# Designing a minibinder against a Deinococcus VVA0879 family protein

The target is a VVA0879 family protein from Deinococcus.

Target sequence: MSAAQERSVLRVITHAEWLAEAERLFGERGRDWPFRCVSCGGVQTGADFVALGMTPEQAAARVAMSCIGRWATDRGCDWTLGGLIGLHRVVVVFEDGRRQPVFEFATPDNAPAADHQVIGKRRVAP

Starting binder: NEEEALDRIIREMGFEKLSPEYRDRFIAIRASDMAEDIYYMYRNGELSPEEARALLEELFEKNKGILTEEEKELFRSLIERVQ

Folding the sequences together gives this model.
């Protein structure tokens, strides 16, 4: 696999580019922006997290980085970005140089194939 | 108005254009979520007690200055439950 092919798998974009993309695709209300879990392919929004009882800060810290299935019992999986296993396709770079892996915005073009293999697991009740 | 706060905070993705307090909250929430992930891996047999404890203690020490008291209690509880 060439370095060019490896780079085409990982997108590195600035925070400003990320904002512009989201606004172009989905409008200005960040709570409605759909993110796709890289593991299970499920779609989630900040509003979904608040509906589970999270504060705005909790939802914002999680929606682009952690699958809703870590808290919901009826959807998603247990995947999170930035943990011990890195699986991500997009990195946002901030002006201070910090890099943040994020889920892709959910579009028809990145919907998982029917035989997609989920890497994470459904959260099991204790 | 929680919806309006959520819109604003998501657009900032936690912190570069927010006050240091919002930046700390983002980092602290992520650290707390990672602590639960480490504990889950231990419970699943993916980490030994020694590995899980070391990771939890390192993560706690690194972030304790920005954790709320509830978050500190979470870390202490998780560390105690390893074994």
């Amino acid at each position: 696999m060439s370095a060019a092919q490896e780079r085409s798998v990982l997108r590195v974009i600035t925070h400003a580019e990320w904002l512009a993309e989201a606004e172009r695709l989905f409008g200005e209300r960040g709570r409605d922006w759909p993110f796709r879990c890289v593991s299970c392919g499920g779609v989630q929004t900040g509003a979904d997290f608040v509906a589970l009882g999270m504060t705005p800060e909790q939802a914002a810290a999680r929606v682009a980085m952690s699958c809703i299935g870590r808290w919901a019992t009826d959807r998603g999986c247990d995947w999170t970005l930035g943990g011990l296993i890195g699986l991500h396709r997009v990195v946002v770079v901030f002006e201070d140089g910090r890099r943040q892996p994020v889920f892709e915005f959910a579009t028809p073009d990145n919907a998982p194939a029917a035989d997609h293999q989920v890497i994470g697991k459904r959260r099991v009740a204790p | 108005n929680e919806e309006e706060a959520l819109d604003r905070i998501i657009r900032e993705m936690g912190f570069e254009k927010l006050s240091p307090e919002y930046r700390d909250r983002f980092i602290a929430i992520r650290a707390s979520d990672m602590a639960e992930d480490i504990y889950y891996m231990y419970r699943n047999g993916e980490l030994s007690p020694e590995e899980a404890r070391a990771l939890l203690e390192e993560l706690f020490e690194k972030n304790k200055g920005i954790l709320t008291e509830e978050e500190k209690e979470l870390f202490r509880s998780l560390i105690e439950r390893v074994q």

All structures and outcomes here are computed predictions, and none has been confirmed by experiment.

## Helix 1 and the target's R29–R31 stretch

The first candidate, D7H, likely ties with the starting design on binding. In the binder's helix 1, D7 lies against target R29 and R31 and hydrogen-bonds to the backbone of G30 and R31. Histidine trades the G30 bond for one to R29, suggesting that a negative charge is dispensable here. D7 stays.

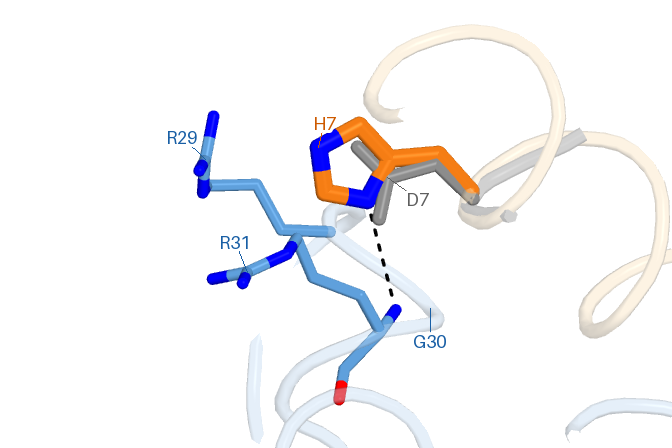
D7H beside target R29, G30 and R31, with the old side chain gray, the new one orange and target residues blue. These views use one predicted model apiece and draw its polar contacts as dashes; the description keeps to bonds found in a majority of the models.

The candidate combining D7E and I29W should bind far less tightly than the best design so far. The model cannot place it reliably. Glutamate may overshoot D7's backbone partners, or tryptophan may crowd the spot where I29, in helix 2, meets target E57, Q58, A61 and R62. Neither explanation is isolated, and both substitutions are dropped.

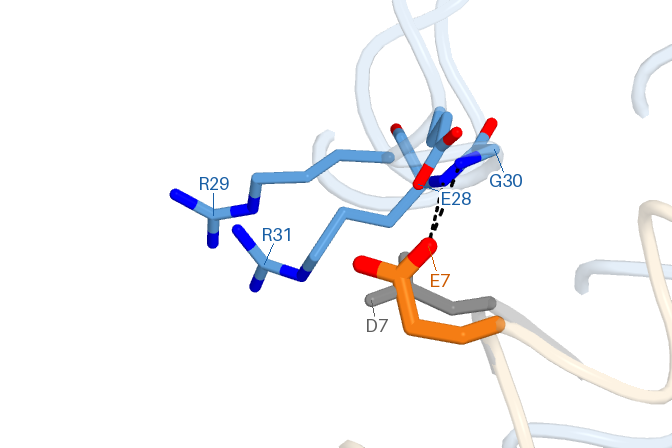
D7E with target E28, R29, G30 and R31.

For R11H, predicted binding is flat. Histidine keeps the binder arginine's contacts with target L19 and W33 and its hydrogen bonds to H15 and E28, but loses the salt bridge to E23. That charge pair seems to add little, although R11 is retained.

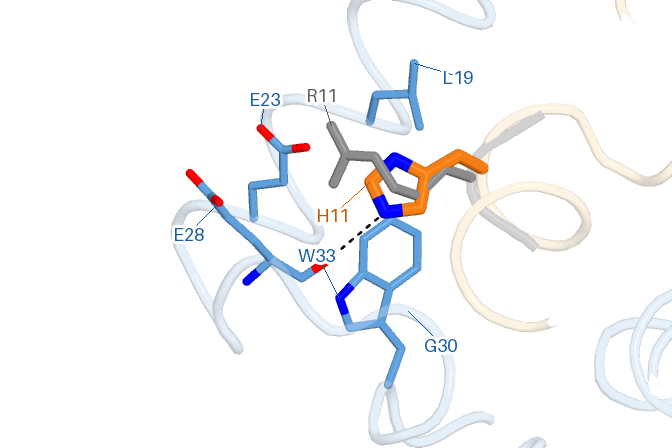
R11H among target L19, E23, E28 and W33.

## The face of helix 2

Against the best design so far, F26E likely loses on binding. The binder's F26 rests on target A61 and M65, and with glutamate there is no dependable model of the complex. A charge probably fits poorly on this nonpolar patch, so F26 stays.

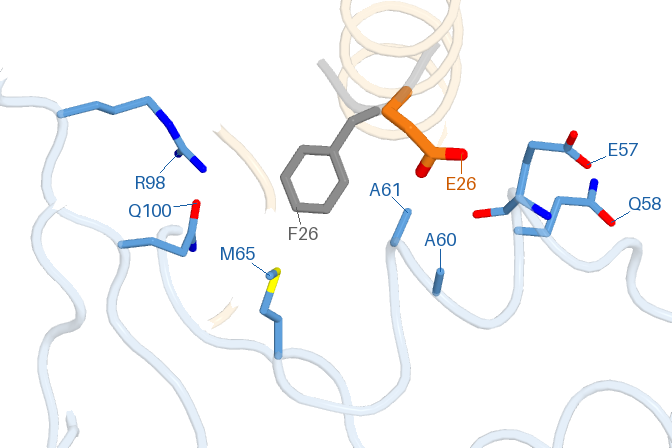
F26E, laid onto the earlier design's pose, near target A61 and M65.

The Y22S candidate should bind about as well as the best design so far. The binder's Y22 leans on target E57, whereas the small serine makes no lasting contact. The ring appears to contribute little, but a tie leaves the design unchanged.

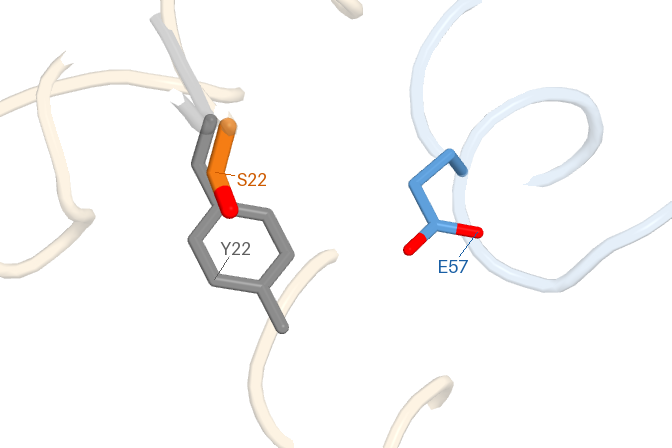
Y22S beside target E57.

With F26D, predicted binding is down, and the binder's placement is again uncertain. Both acids fail to replace the ring against target A61 and M65, which strengthens the inference that this position prefers a hydrophobic side chain. The substitution is discarded.

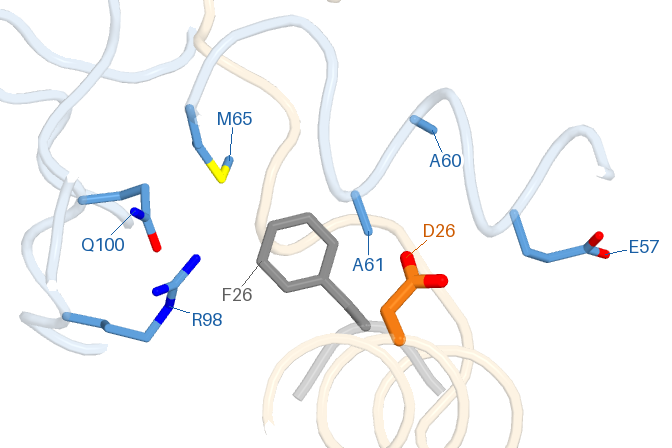
F26D, laid onto the earlier design's pose, near target A61 and M65.

## The loop after helix 1

Together, E3Q, M13N and K17R likely tie with the best design so far. Binder Q3 replaces a salt bridge to target R31 with hydrogen bonds. In the loop, N13 keeps methionine's contacts with target W18 and F94, loses V92 and V102, and hydrogen-bonds to Q100. Position 17 goes from grazing target E95 to having no stable partner. Gains and losses may cancel, and none of the three is kept.

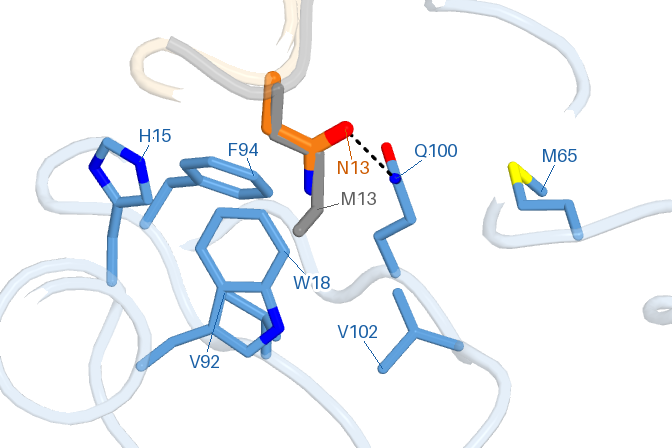
M13N among target W18, V92, F94, Q100 and V102.

The M13L candidate should bind more tightly than the best design so far. Leucine meets the same hydrophobic target residues as methionine: W18, V92, F94 and V102. The contacts alone do not explain the gain, though a branched, less flexible side chain may settle into this pocket more easily. L13 is carried forward.

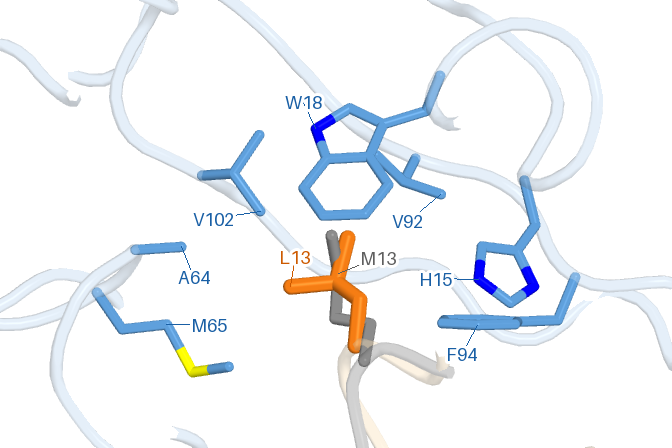
M13L among target W18, V92, F94 and V102.

## Along helix 1 and its neighbors

For E2W, D7Y and I29D together, predicted binding is sharply down. No trustworthy arrangement of the complex emerges. Large rings replace binder E2, next to target P56, and D7, which now has a salt bridge to target R31. Meanwhile, an acid replaces I29 close to target E57. Crowding and repulsion are both plausible, and all three substitutions are dropped.

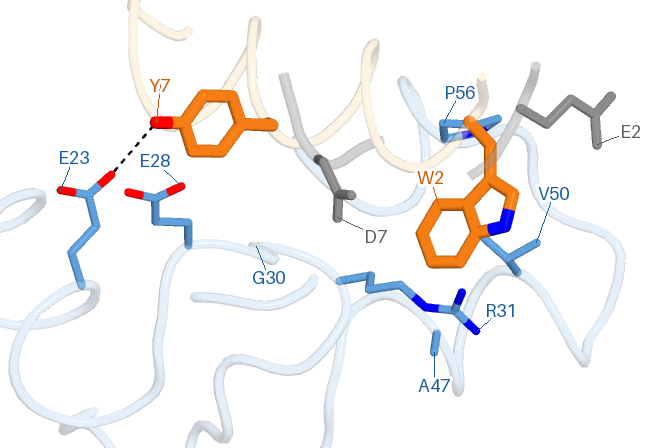
D7Y and E2W with target residues including G30, R31 and P56.

The pair R11Y and L13F likely loses to the best design so far. Tyrosine still touches target L19 and W33, but swaps the E23 salt bridge for a hydrogen bond and loses the bonds to H15 and E28. Phenylalanine reaches target M65 and Q100 while leaving V92. Either ring could be a poor fit, and neither is kept.

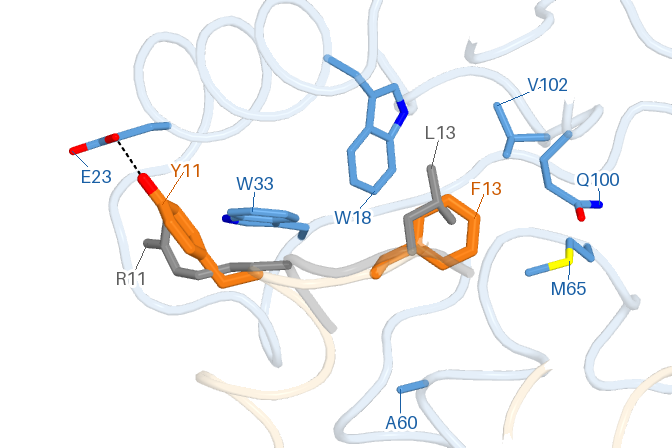
L13F and R11Y with target W18, E23, W33, M65 and Q100.

The D7P candidate should bind less tightly than the best design so far. Its position on the target is unresolved. Proline cannot make aspartate's side-chain hydrogen bonds to target G30 and R31, and it may also distort helix 1. D7 remains.

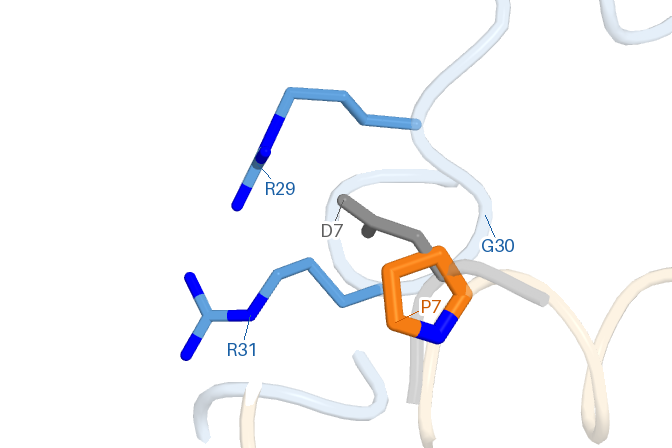
D7P beside target R29, G30 and R31.

With I9L, predicted binding is up. Leucine keeps contact with target P56 and E57 and loses A60, while binder L6 gains target V50 and D33 regains a backbone hydrogen bond to target R70. Leucine generally suits helices better than isoleucine, so it may help helix 1 seat itself. L9 joins the design.

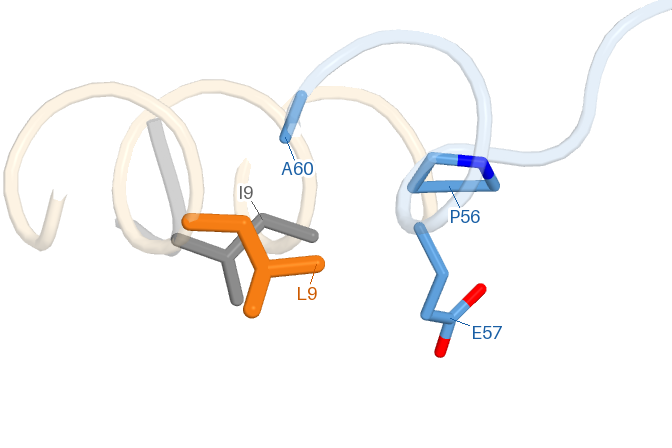
I9L beside target P56, E57 and A60.

## Across the helices and connecting loops

The combination of F26L, L47I and E51Q likely beats the best design so far. L26 stays hydrophobic but touches target E57 in place of A61 and M65. In the loop after helix 2, I47 reaches target L84, where L47 had no regular contact. Position 51, in helix 3, has no steady partner before or after. The new hydrophobic contact may help, but credit cannot be divided, and all three are carried forward.

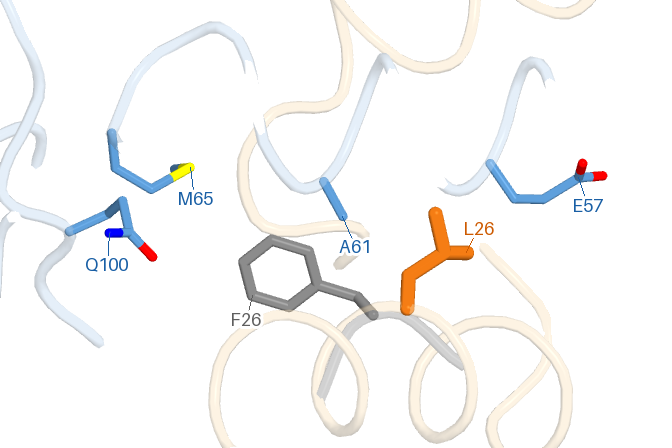
F26L with target E57, A61, M65 and Q100.

Tried on this updated design, D7P should bind less tightly than the best design so far. This time the model places proline against target R29 and R31, without aspartate's hydrogen bonds or salt bridge. Binder E3 also loses its hold on R31. Since histidine was tolerated, lost hydrogen bonding or helix distortion seems a better explanation than lost charge. D7 is kept.

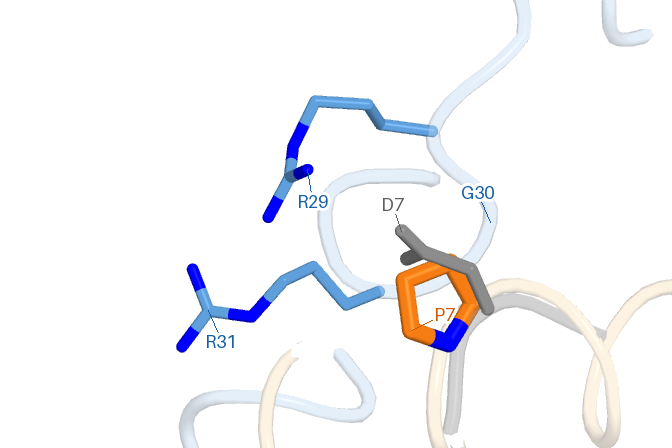
D7P in the updated design, with target R29, G30 and R31.

For A5E, F15W and Y40D together, predicted binding falls steeply. Binder A5 only brushed target P56, and E5 presses against it while bringing a negative charge near target E57. Position 15 shifts from skimming target A60 and A61 to lying against F94 and R98. D40 gives up tyrosine's contacts with target R123 and V124. Repulsion and lost packing may both contribute, and the set is rejected.

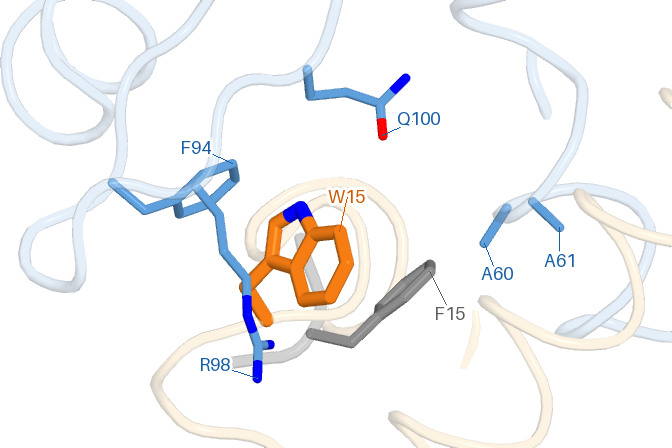
F15W among target A60, A61, F94 and R98.

Against the best design so far, Y22Q with L55T likely wins on binding. Both substitutions reduce direct contact: Q22 loses tyrosine's hydrogen bond and only grazes target E57, and T55, in helix 3, draws back from target L84. Elsewhere, binder F15 settles against target F94 and R98. The binder may be seated slightly differently, but the contacts give no clear explanation. Both are carried forward.

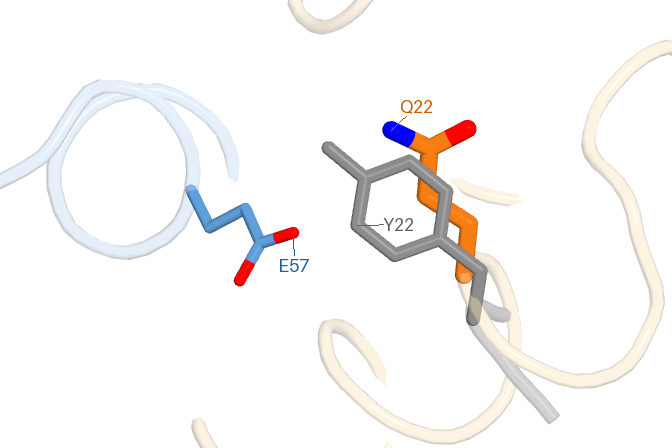
Y22Q beside target E57.

## Polar contacts near the target's strands

The E16R candidate should bind less tightly than the best design so far. Binder E16 sits near the like-charged target E95, and arginine turns that pairing into a salt bridge. However, it loses the hydrogen bonds to target H15 and the E95 backbone, along with the packing against F94 and E95. Those contacts apparently outweigh the charge match, so E16 stays.

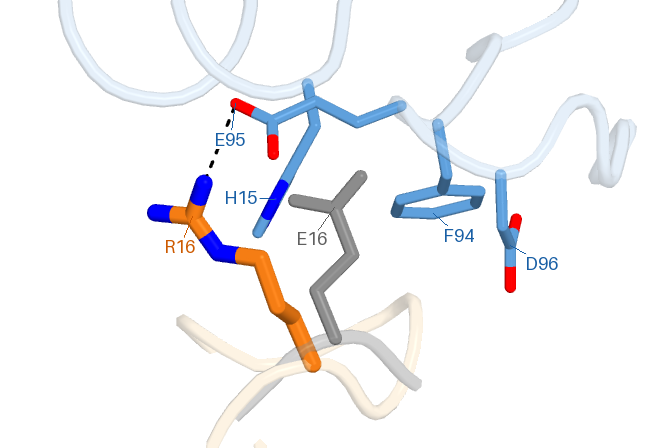
E16R among target H15, F94, E95 and D96.

With R30Q, predicted binding is down. Glutamine preserves the contacts with target A61 and M65, including a hydrogen bond to the A61 backbone, but loses arginine's bond to target Q100. Binder E16 also loses its bond to target H15. Arginine's longer reach probably matters here, and R30 is retained.

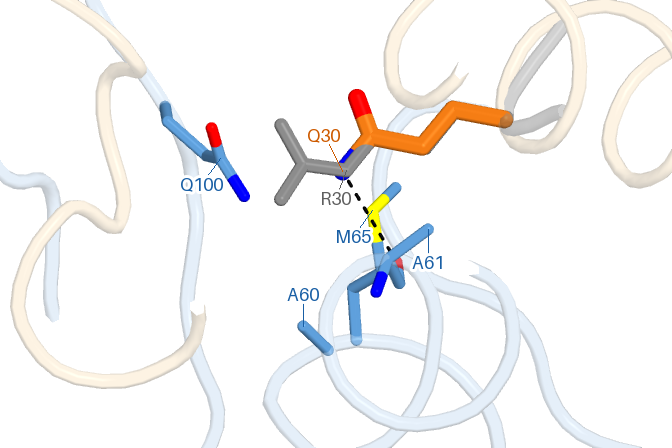
R30Q with target A61, M65 and Q100.

## The whole interface

The best design overall carries I9L, M13L, Y22Q, F26L, L47I, E51Q and L55T. It is predicted to bind far better than the starting design, and its interface is modelled with confidence.

Final binder: NEEEALDRLIRELGFEKLSPEQRDRLIAIRASDMAEDIYYMYRNGEISPEQARATLEELFEKNKGILTEEEKELFRSLIERVQ

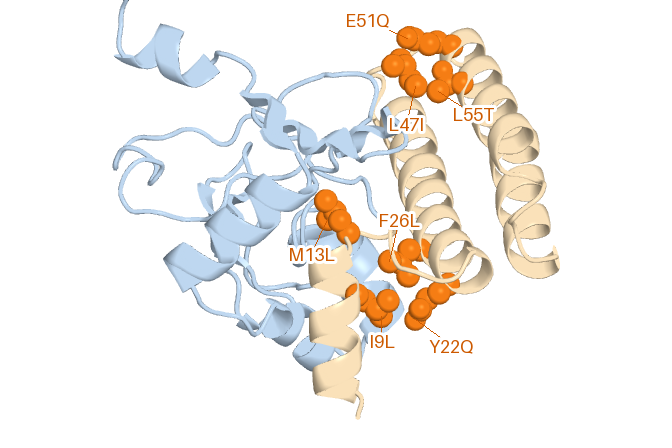
The final complex, with the target pale blue, the binder pale orange and side chains that differ from the start shown as orange spheres.

The predictions favor a hydrophobic center built from moderately sized side chains. Leucine is favored at binder position 13, in the target's W18, V92, F94 and V102 pocket, and at position 9, beside target P56, E57 and A60. Binder L6, I10 and I29 extend this surface. Position 26 appears to need a nonpolar residue, while M41 and I47 cover target L84.

Around that center, the predictions favor side chains that make hydrogen bonds: D7 to the target's G30–R31 backbone, E16 to H15 and the E95 backbone, and R30 to A61 and Q100. Binder positions 11 and 22 are more forgiving, accepting histidine and serine respectively with little predicted change.

The substitutions to avoid are proline at 7, acids at 26, arginine at 16 and glutamine at 30. Large rings at 2, 7, 11, 13, 15 and 29, glutamate at 5 and 7, and aspartate at 29 and 40 are also suspect, although they were tried only in combinations. Against this target, the predictions favor preserving packing and hydrogen bonds over trading them for a new salt bridge.